# Side-chain swaps in a minibinder against a Sessilibacter corallicola protein

The target, an iron-containing redox enzyme family protein from Sessilibacter corallicola, or possibly one domain of it: MAETAFIDELNVLVKNRWESIYKGAFFTYIGENQMDKDLYASFMYELYHYTRHNSINQAVAANATSPEDRGLLKFAYKHALEELGHENMVLADLKRVGVDPDVVVESLPLPPTNALTAFIYQTALNQGAKARLGYSFWAEDCYGYIDGLLTKIRTDLQLVDKDMSFFVAHSTIDEKHSEEVEEAIAGFVHTKEEMQAVAQVADTTLYLTGKLLDESLSRYLSGWSPKYLSSVDKAA

The starting binder, 69 residues long: SSSDDDKEILEMILSRMLSRYDLRDPDNLELVEQVIEVFEAAVDANPSYSDDLKEVIERFKEEVRERSR

Co-folded model of the target and the binder:
């Protein structure tokens, strides 16, 4: 009853935040314009930069969690492993459109991407795995919210599933993980303070994800392009 | 490079877990062993993971046995 009511509250909060994100610069632009490879690369750089932390920050959260919460600890370590290397799919997808993945690895994240990463690490360090469930709640269940973006990527860049391995893998894995996140919330998030922390983390991390998309558009519109592989580099 | 990064991250995760728990406590040992079994199954089932990750897990299983004495 109370757990079902809180999950419903989180669903409304996430839906409302996505509605705000859709009205932002990034989604407005792609609704009115074709996406080219440079814009795709701009936001995919940032996707790499925040997802490369997900295994580590989940393990940090587990390490900061009370040893009495054994089921939550098992959840957190399991998810840390299952996120391992997912950022490599982002690099592979960028290489598929001709972007040099070494330059992506060496690049610096945009300010909202840095803020998102910093917020998730301080959440992990100071509040542990319970509060971090707020990040996992929307991140493991975002497929329905980004379906329009994926359609634009497929149609505007003429990409197929093998070119979009990050998103395809996540559409399959995220259903199972989303169920496990909801079970963990129901099983381990009980007090008003814990619920408020989870909700605040969900809202803040999703807000910052919207801001990094908007900033990636601003970078693109200022004339930015990624470094593309030469013909010699691609053959190698 | 990315395979080396995955190995380093897994080593860090396992090391942090092992340093957190007193493995002479049977409840902690059970928890840690169950987590390592989940890691082992996930690596075995996923062809994108390297044999280096399997070696890391085997090394950490031996470390668990040593610390539980």
């Amino acid at each position: 009853m109370a757990e079902t009511a809180f999950i419903d509250e989180l669903n409304v909060l996430v839906k409302n935040r996505w509605e705000s994100i859709y009205k932002g610069a990034f989604f407005t632009y792609i609704g009115e314009n074709q996406m080219d490879k440079d814009l795709y690369a701009s936001f995919m750089y940032e996707l790499y930069h925040y997802t490369r932390h997900n295994s580590i920050n989940q393990a940090v959260a587990a390490n900061a969690t009370s040893p009495e919460d054994r089921g939550l600890l098992k959840f957190a370590y399991k998810h840390a492993l299952e996120e391992l290397g997912h950022e490599n799919m982002v690099l592979a997808d960028l290489k598929r459109v001709g972007v040099d993945p070494d330059v992506v690895v060496e690049s610096l994240p945009l300010p909202p991407t840095n803020a998102l990463t910093a917020f998730i690490y301080q959440t992990a360090l100071n509040q542990g795995a319970k509060a971090r469930l707020g990040y996992s709640f929307w991140a493991e269940d975002c497929y329905g919210y980004i379906d329009g973006l994926l359609t634009k990527i497929r149609t505007d860049l003429q990409l197929v599933d093998k070119d979009m391995s990050f998103f395809v893998a996540h559409s399959t894995i995220d259903e199972k993980h989303s169920e496990e996140v909801e079970e963990a919330i129901a099983g381990f998030v009980h007090t008003k303070e814990e619920m408020q922390a989870v909700a605040q983390v969900a809202d803040t991390t999703l807000y910052l994800t919207g801001k990094l998309l908007d900033e990636s558009l601003s970078r693109y519109l200022s004339g930015w392009s990624p470094k593309y592989l030469s013909s010699v580099d691609k053959a190698a | 490079s990315s395979s080396d990064d995955d190995k380093e991250i897994l080593e860090m995760i396992l090391s942090r877990m092992l340093s957190r728990y007193d493995l002479r406590d049977p409840d902690n040992l059970e928890l840690v062993e169950q987590v390592i079994e989940v890691f082992e199954a996930a690596v075995d089932a996923n062809p994108s993971y390297s044999d280096d990750l399997k070696e890391v897990i085997e090394r950490f299983k031996e470390e668990v046995r040593e610390r539980s004495r």

The site was mostly helical. One stretch of the target ran from Ser55 through Ile56, Ala59 and Asn63 into a loop bearing Thr65 and Pro67. Another ran from Arg70 to Asn88, offering Leu73, Tyr77, Leu81 and Leu84 alongside the charged Lys74, Lys78 and Glu82. The binder met this surface mainly with its first two helices.

Every structure and outcome here came from computation, and no affinity was measured.

## Trial 1: lysine in place of Ser2

We began near the tip of the binder's first helix, with lysine in place of Ser2, which only grazed the target's Asn88. The swap seemed inconsequential for predicted binding, and serine stayed. Lysine did reach the target's Asn88 and Leu91, but contacts made by a flexible side chain at the end of the chain were probably worth little.

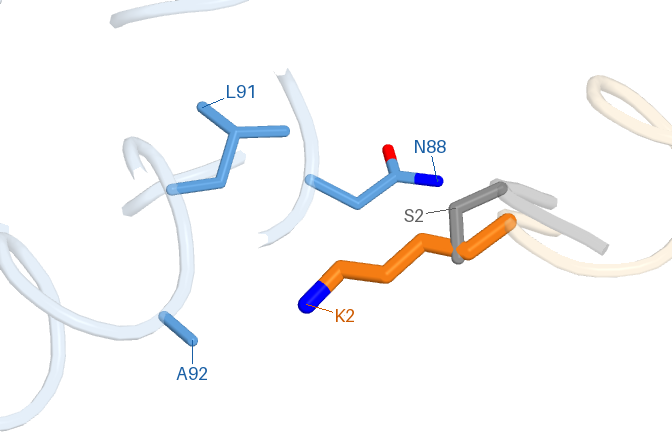
Lysine in place of Ser2, with the old side chain gray, the new one orange, and the target's Asn88, Leu91 and Ala92 blue. These views use one predicted model apiece and draw its polar contacts as dashes; the text follows the consensus of the predictions, so the two can differ.

## Trial 2: tryptophan in place of Met17

Further along that helix, Met17 rested against the target's Tyr77. With tryptophan there, the binder plausibly bound worse, according to the prediction, and the swap was dropped. No reliable bound arrangement emerged. Perhaps the rigid double ring could not fit where a flexible methionine had.

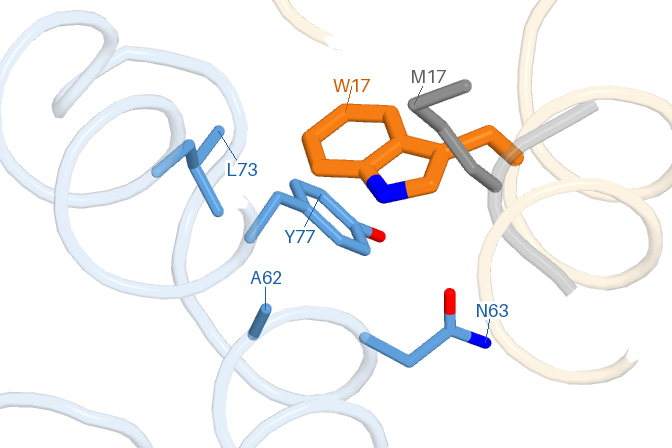
Tryptophan in place of Met17, laid onto the earlier design's pose, near the target's Asn63, Leu73 and Tyr77.

## Trial 3: phenylalanine in place of Tyr49

In a binder loop, Tyr49 hydrogen-bonded to the target's backbone at Leu81 and Leu84. Phenylalanine in its place was expected to raise affinity, and this became the running best. The hydrogen bonds were gone and the ring only brushed those leucines, so the contacts did not explain the gain. Possibly a plain hydrophobic ring suited this greasy patch better.

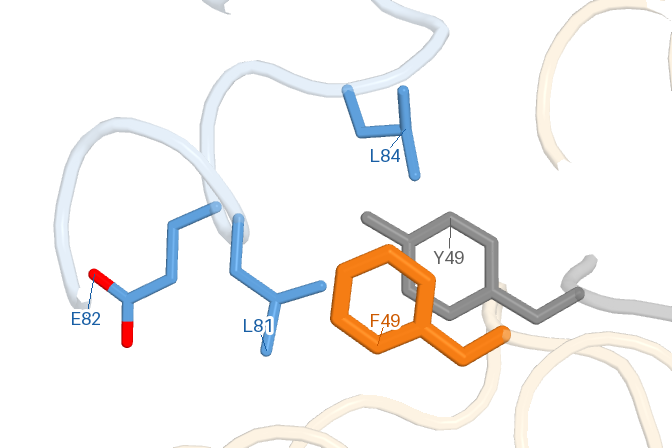
Phenylalanine in place of Tyr49, beside the target's Leu81, Glu82 and Leu84.

## Trial 4: methionine in place of Ile13

Next came methionine in place of Ile13, a first-helix residue touching the target's Ala59 and Tyr77. It appeared to make no real difference to modelled binding, so isoleucine remained. Methionine kept Ala59 and exchanged Tyr77 for Ser55 and Ala80, likely an even trade.

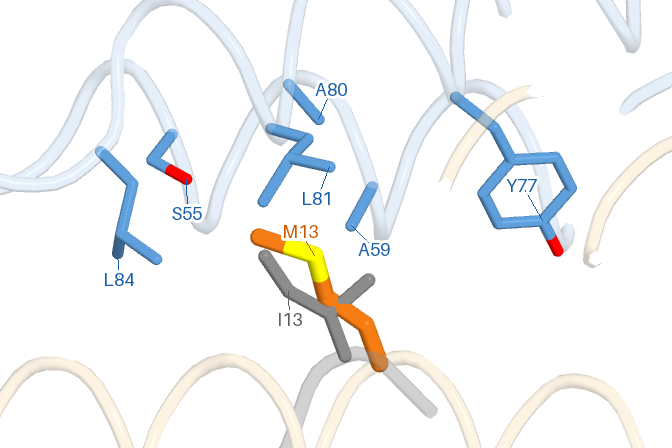
Methionine in place of Ile13, among the target's Ser55, Ala59, Tyr77 and Ala80.

## Trial 5: serine in place of Asp6, isoleucine in place of Phe39

Serine replaced the binder's Asp6, which lay against the target's Leu84, and isoleucine replaced Phe39, which met Tyr77 and Leu81 from the second helix. With both in place, the binder was predicted to bind worse, and neither was kept. The complex could not be modelled with confidence. Losing a broad aromatic ring might have loosened the hydrophobic center, but the serine could also have been responsible.

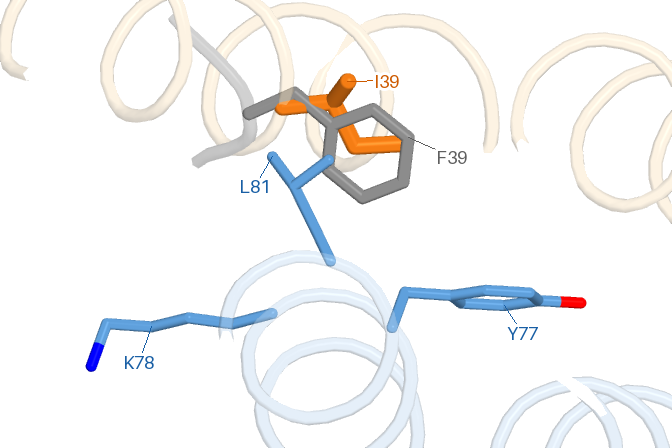
Isoleucine in place of Phe39, near the target's Tyr77, Lys78 and Leu81.

## Trial 6: isoleucine in place of Val38

On the binder's second helix, Val38 leaned on the target's Lys78. Isoleucine in its place was expected to strengthen binding, and it joined the running best. It reached Lys74 as well as Lys78. Lysine carries its charge at the end of a hydrocarbon stalk, and the extra carbon probably covered more of those stalks.

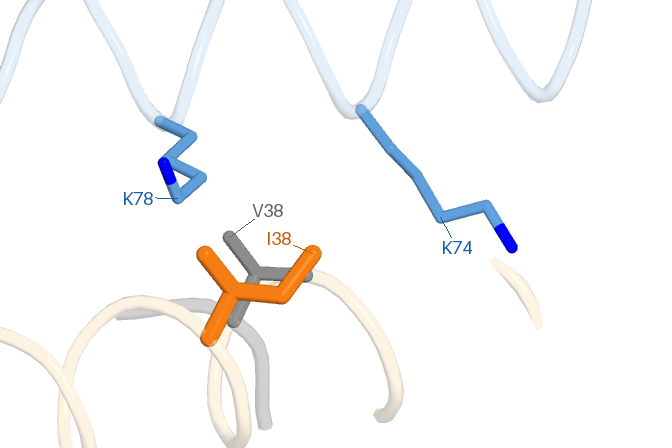
Isoleucine in place of Val38, with the target's Lys74 and Lys78.

## Trial 7: proline in place of Leu53

In the binder's third helix, proline went in for Leu53, which had only a glancing contact with the target's Leu84. The swap seemed strongly unfavorable to predicted binding and was discarded. It gave no dependable complex. Proline lacks the backbone hydrogen that a helix relies on, so the damage was probably to the binder's own fold.

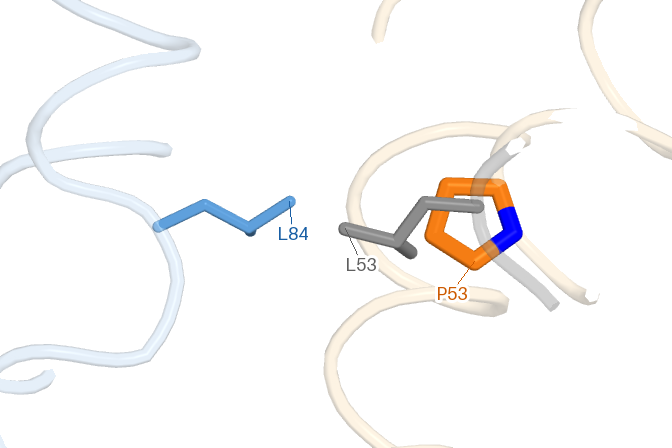
Proline in place of Leu53, near the target's Leu84.

## Trial 8: lysine in place of Arg20

Arg20, on the binder's first helix, lay against the target's Asn63 and hydrogen-bonded to the backbone of Asn63 and Thr65. With lysine in its place, the computed binding was about the same, and arginine stayed. Lysine reproduced those contacts. Backbone carbonyls at the end of a helix welcome a positively charged donor, and apparently either residue could supply one.

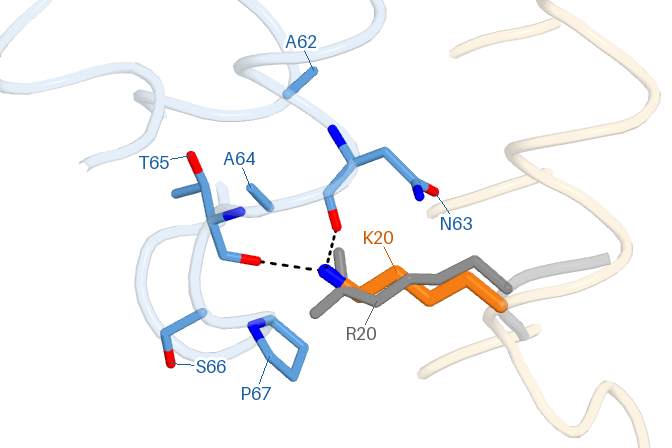
Lysine in place of Arg20, beside the target's stretch from Ala62 to Pro67.

## Trial 9: glutamate in place of Ile13, serine in place of Ile38

Here glutamate replaced the binder's Ile13, which touched the target's Ala59 and Tyr77, while serine replaced Ile38, which covered Lys74 and Lys78. The pair was expected to lower affinity sharply and was rejected. No trustworthy pose was found. Burying a charge at position 13 and shrinking the side chain at 38 could each have been costly, and the trial could not separate them.

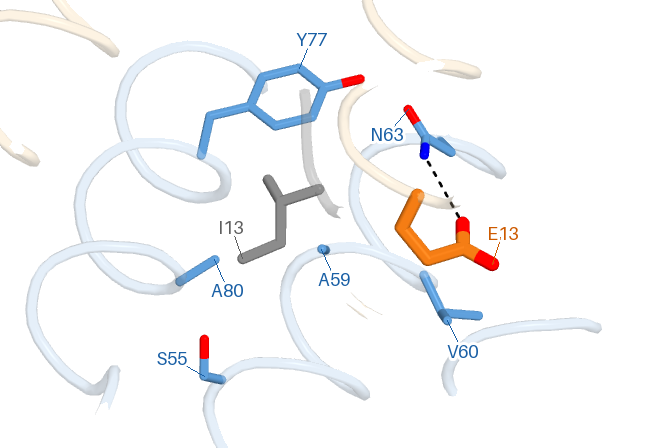
Glutamate in place of Ile13, near the target's Ala59, Tyr77 and Ala80.

## Trial 10: aspartate in place of Asn28

We then had aspartate in place of Asn28, a second-helix residue in faint contact with the target's Arg70. It seemed immaterial to predicted binding and was not carried forward. Despite its opposite charge, aspartate made no lasting contact with Arg70 or any other target residue. Elsewhere, the binder's Gln34 gained a hydrogen bond to Arg70, and Ile13 lost touch with Tyr77. Position 28 was probably too peripheral to matter much.

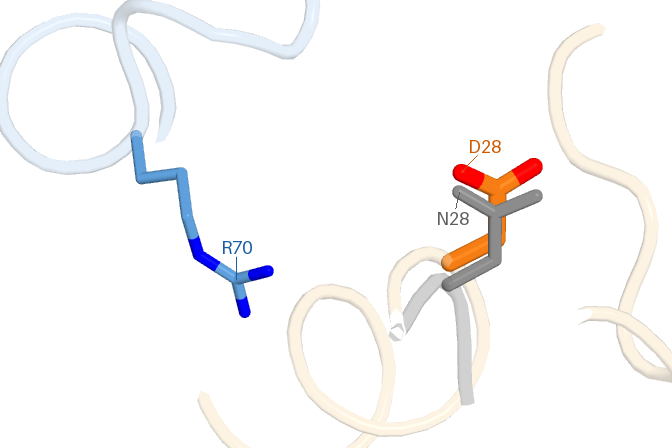
Aspartate in place of Asn28, near the target's Arg70.

## Trial 11: valine in place of Ala42

Ala42, further along the binder's second helix, sat against the target's Leu81. With valine in its place, the binder was predicted to bind far better, making a new running best. Valine kept Leu81 and added Glu82, while the binder's Glu30 formed a salt bridge with the target's Arg70. The branched side chain likely filled space that alanine had left empty, and the distant bridge may have helped.

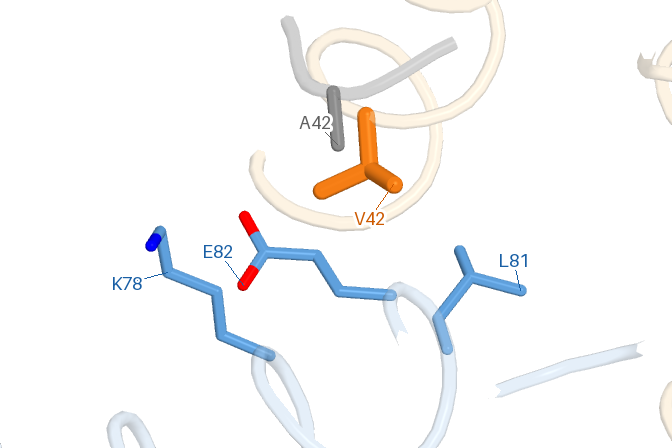
Valine in place of Ala42, with the target's Lys78, Leu81 and Glu82.

## Trial 12: lysine in place of Arg16

Back on the binder's first helix, Arg16 just skimmed the target's Asn63. Lysine in its place was expected to leave affinity intact, and the running best stood. The contact remained equally light, so exchanging one positive side chain for another presumably changed little.

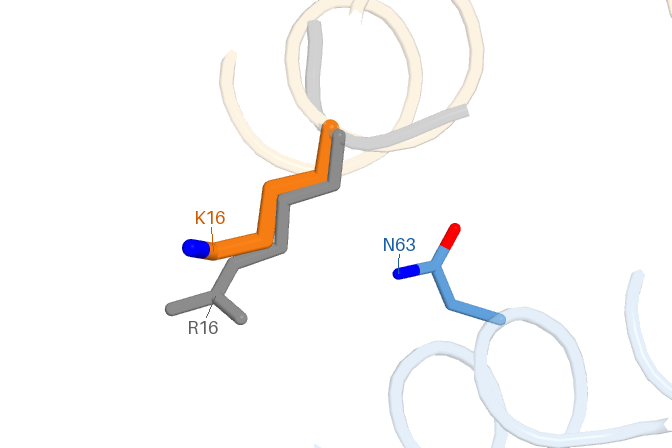
Lysine in place of Arg16, near the target's Asn63.

## Trial 13: leucine in place of both Arg20 and Phe49

Leucine replaced the binder's Arg20, with its hydrogen bonds to the target's Asn63 and Thr65 backbone, and also Phe49, by now settled against Leu84. Together the swaps seemed unfavorable to modelled binding, and both were dropped. Leu20 still touched Asn63 and Leu49 still touched Leu84, but the hydrogen bonds had vanished. Their loss was a plausible cause, although removing the ring at 49 may have contributed.

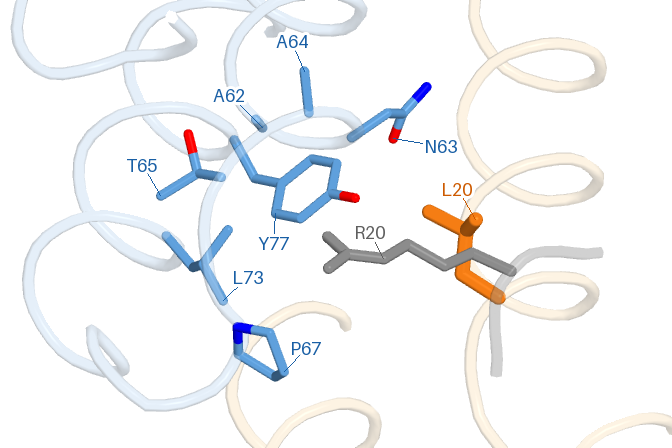
Leucine in place of Arg20, near the target's Asn63, Thr65 and Pro67.

## Trial 14: methionine in place of Ile13, lysine in place of Arg20

Two earlier swaps returned together: methionine for the binder's Ile13, against the target's Ala59 and Tyr77, and lysine for Arg20, bonded to the Asn63 and Thr65 backbone. With both in place, the binder plausibly bound better in the prediction, and both entered the running best.

Met13 touched Ala59 and Ala80, and Lys20 preserved the hydrogen bonds. The binder's Leu31 gained the target's Pro67, while the bridge from Glu30 to Arg70 disappeared. Each swap had been neutral alone in an earlier design, so neither could take the credit. Together, and with Val42 now present, they may have seated the binder a little differently.

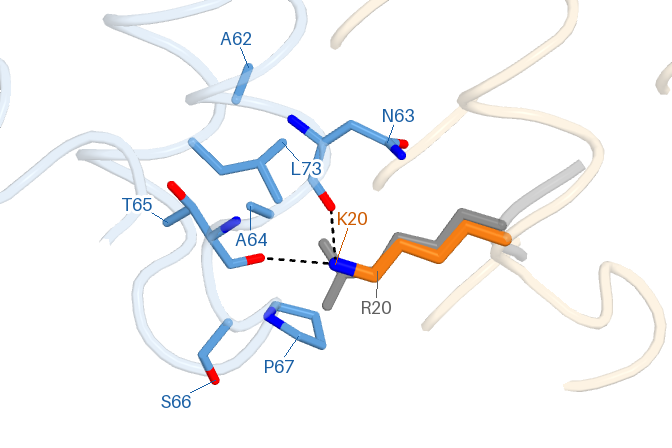
Lysine in place of Arg20, with the target's Asn63, Thr65, Pro67 and Leu73.

## Trial 15: methionine in place of Asp6, aspartate in place of Gln34

Methionine replaced the binder's Asp6, which touched the target's Leu84 and sat near the like-charged Glu87. Aspartate replaced Gln34, which hydrogen-bonded to the target's Lys74. The pair was expected to leave affinity about where it was, and neither was kept. Met6 removed the charge conflict and touched Leu84 and Gly85, while Asp34 made a salt bridge with Lys74. These attractive contacts did not explain the flat result; water may have dampened the charge effects, or the swaps may have offset each other.

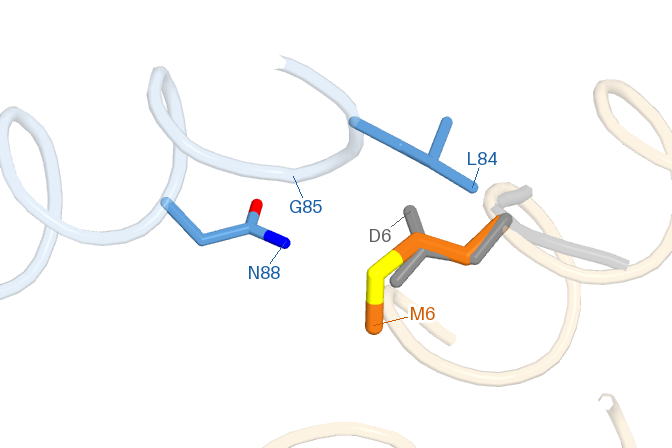
Methionine in place of Asp6, near the target's Leu84, Gly85 and Asn88.

## Trial 16: tryptophan in place of Met17

Tryptophan was tried again in place of the binder's Met17, which still lay against the target's Tyr77. In this running best it seemed highly unfavorable to predicted binding, and methionine stayed. This time a pose emerged, with tryptophan touching Tyr77, so the contacts alone did not account for the loss. Two poor results suggested that the ring was too bulky here.

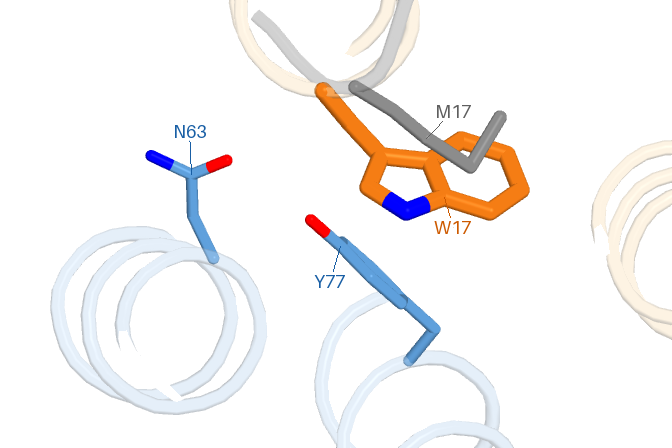
Tryptophan in place of Met17, beside the target's Asn63 and Tyr77.

## The resulting design

The overall best came from trial 14: SSSDDDKEILEMMLSRMLSKYDLRDPDNLELVEQVIEIFEAVVDANPSFSDDLKEVIERFKEEVRERSR

It carried Met13, Lys20, Ile38, Val42 and Phe49. Its interface was modelled with confidence, and it was predicted to bind far better than the starting design.

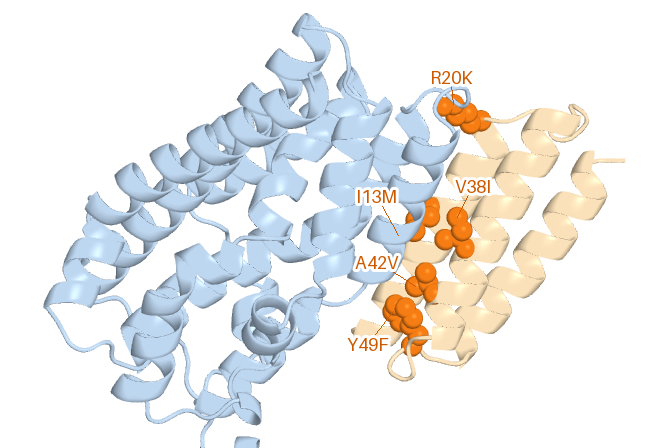
The whole final complex, with the target pale blue, the binder pale orange, and side chains that differ from the start as orange spheres.

## What this target wanted from a binder

The predictions favored close hydrophobic packing along the target's helices. On the binder's second helix, that meant modest enlargements: isoleucine at 38 against the target's Lys74 and Lys78, and valine at 42 against Leu81 and Glu82. They also favored phenylalanine over tyrosine at 49, beside Leu81 and Leu84. The binder's Met17, Val35 and Phe39 surrounded the target's Tyr77, while Ile9 and Met12 covered Ile56, though of these only 17 was varied alone.

The favored designs kept a hydrophobic residue at binder position 13, over the target's Ala59, and a positive hydrogen-bond donor at 20, facing the Asn63 and Thr65 backbone. Methionine with lysine was the best pairing tried. Swaps at the peripheral positions 2, 16 and 28 offered little.

The predictions argued against tryptophan at 17 and proline at 53. They also disfavored three pairs whose members were never tried alone: serine at 6 with isoleucine at 39, glutamate at 13 with serine at 38, and leucine at both 20 and 49.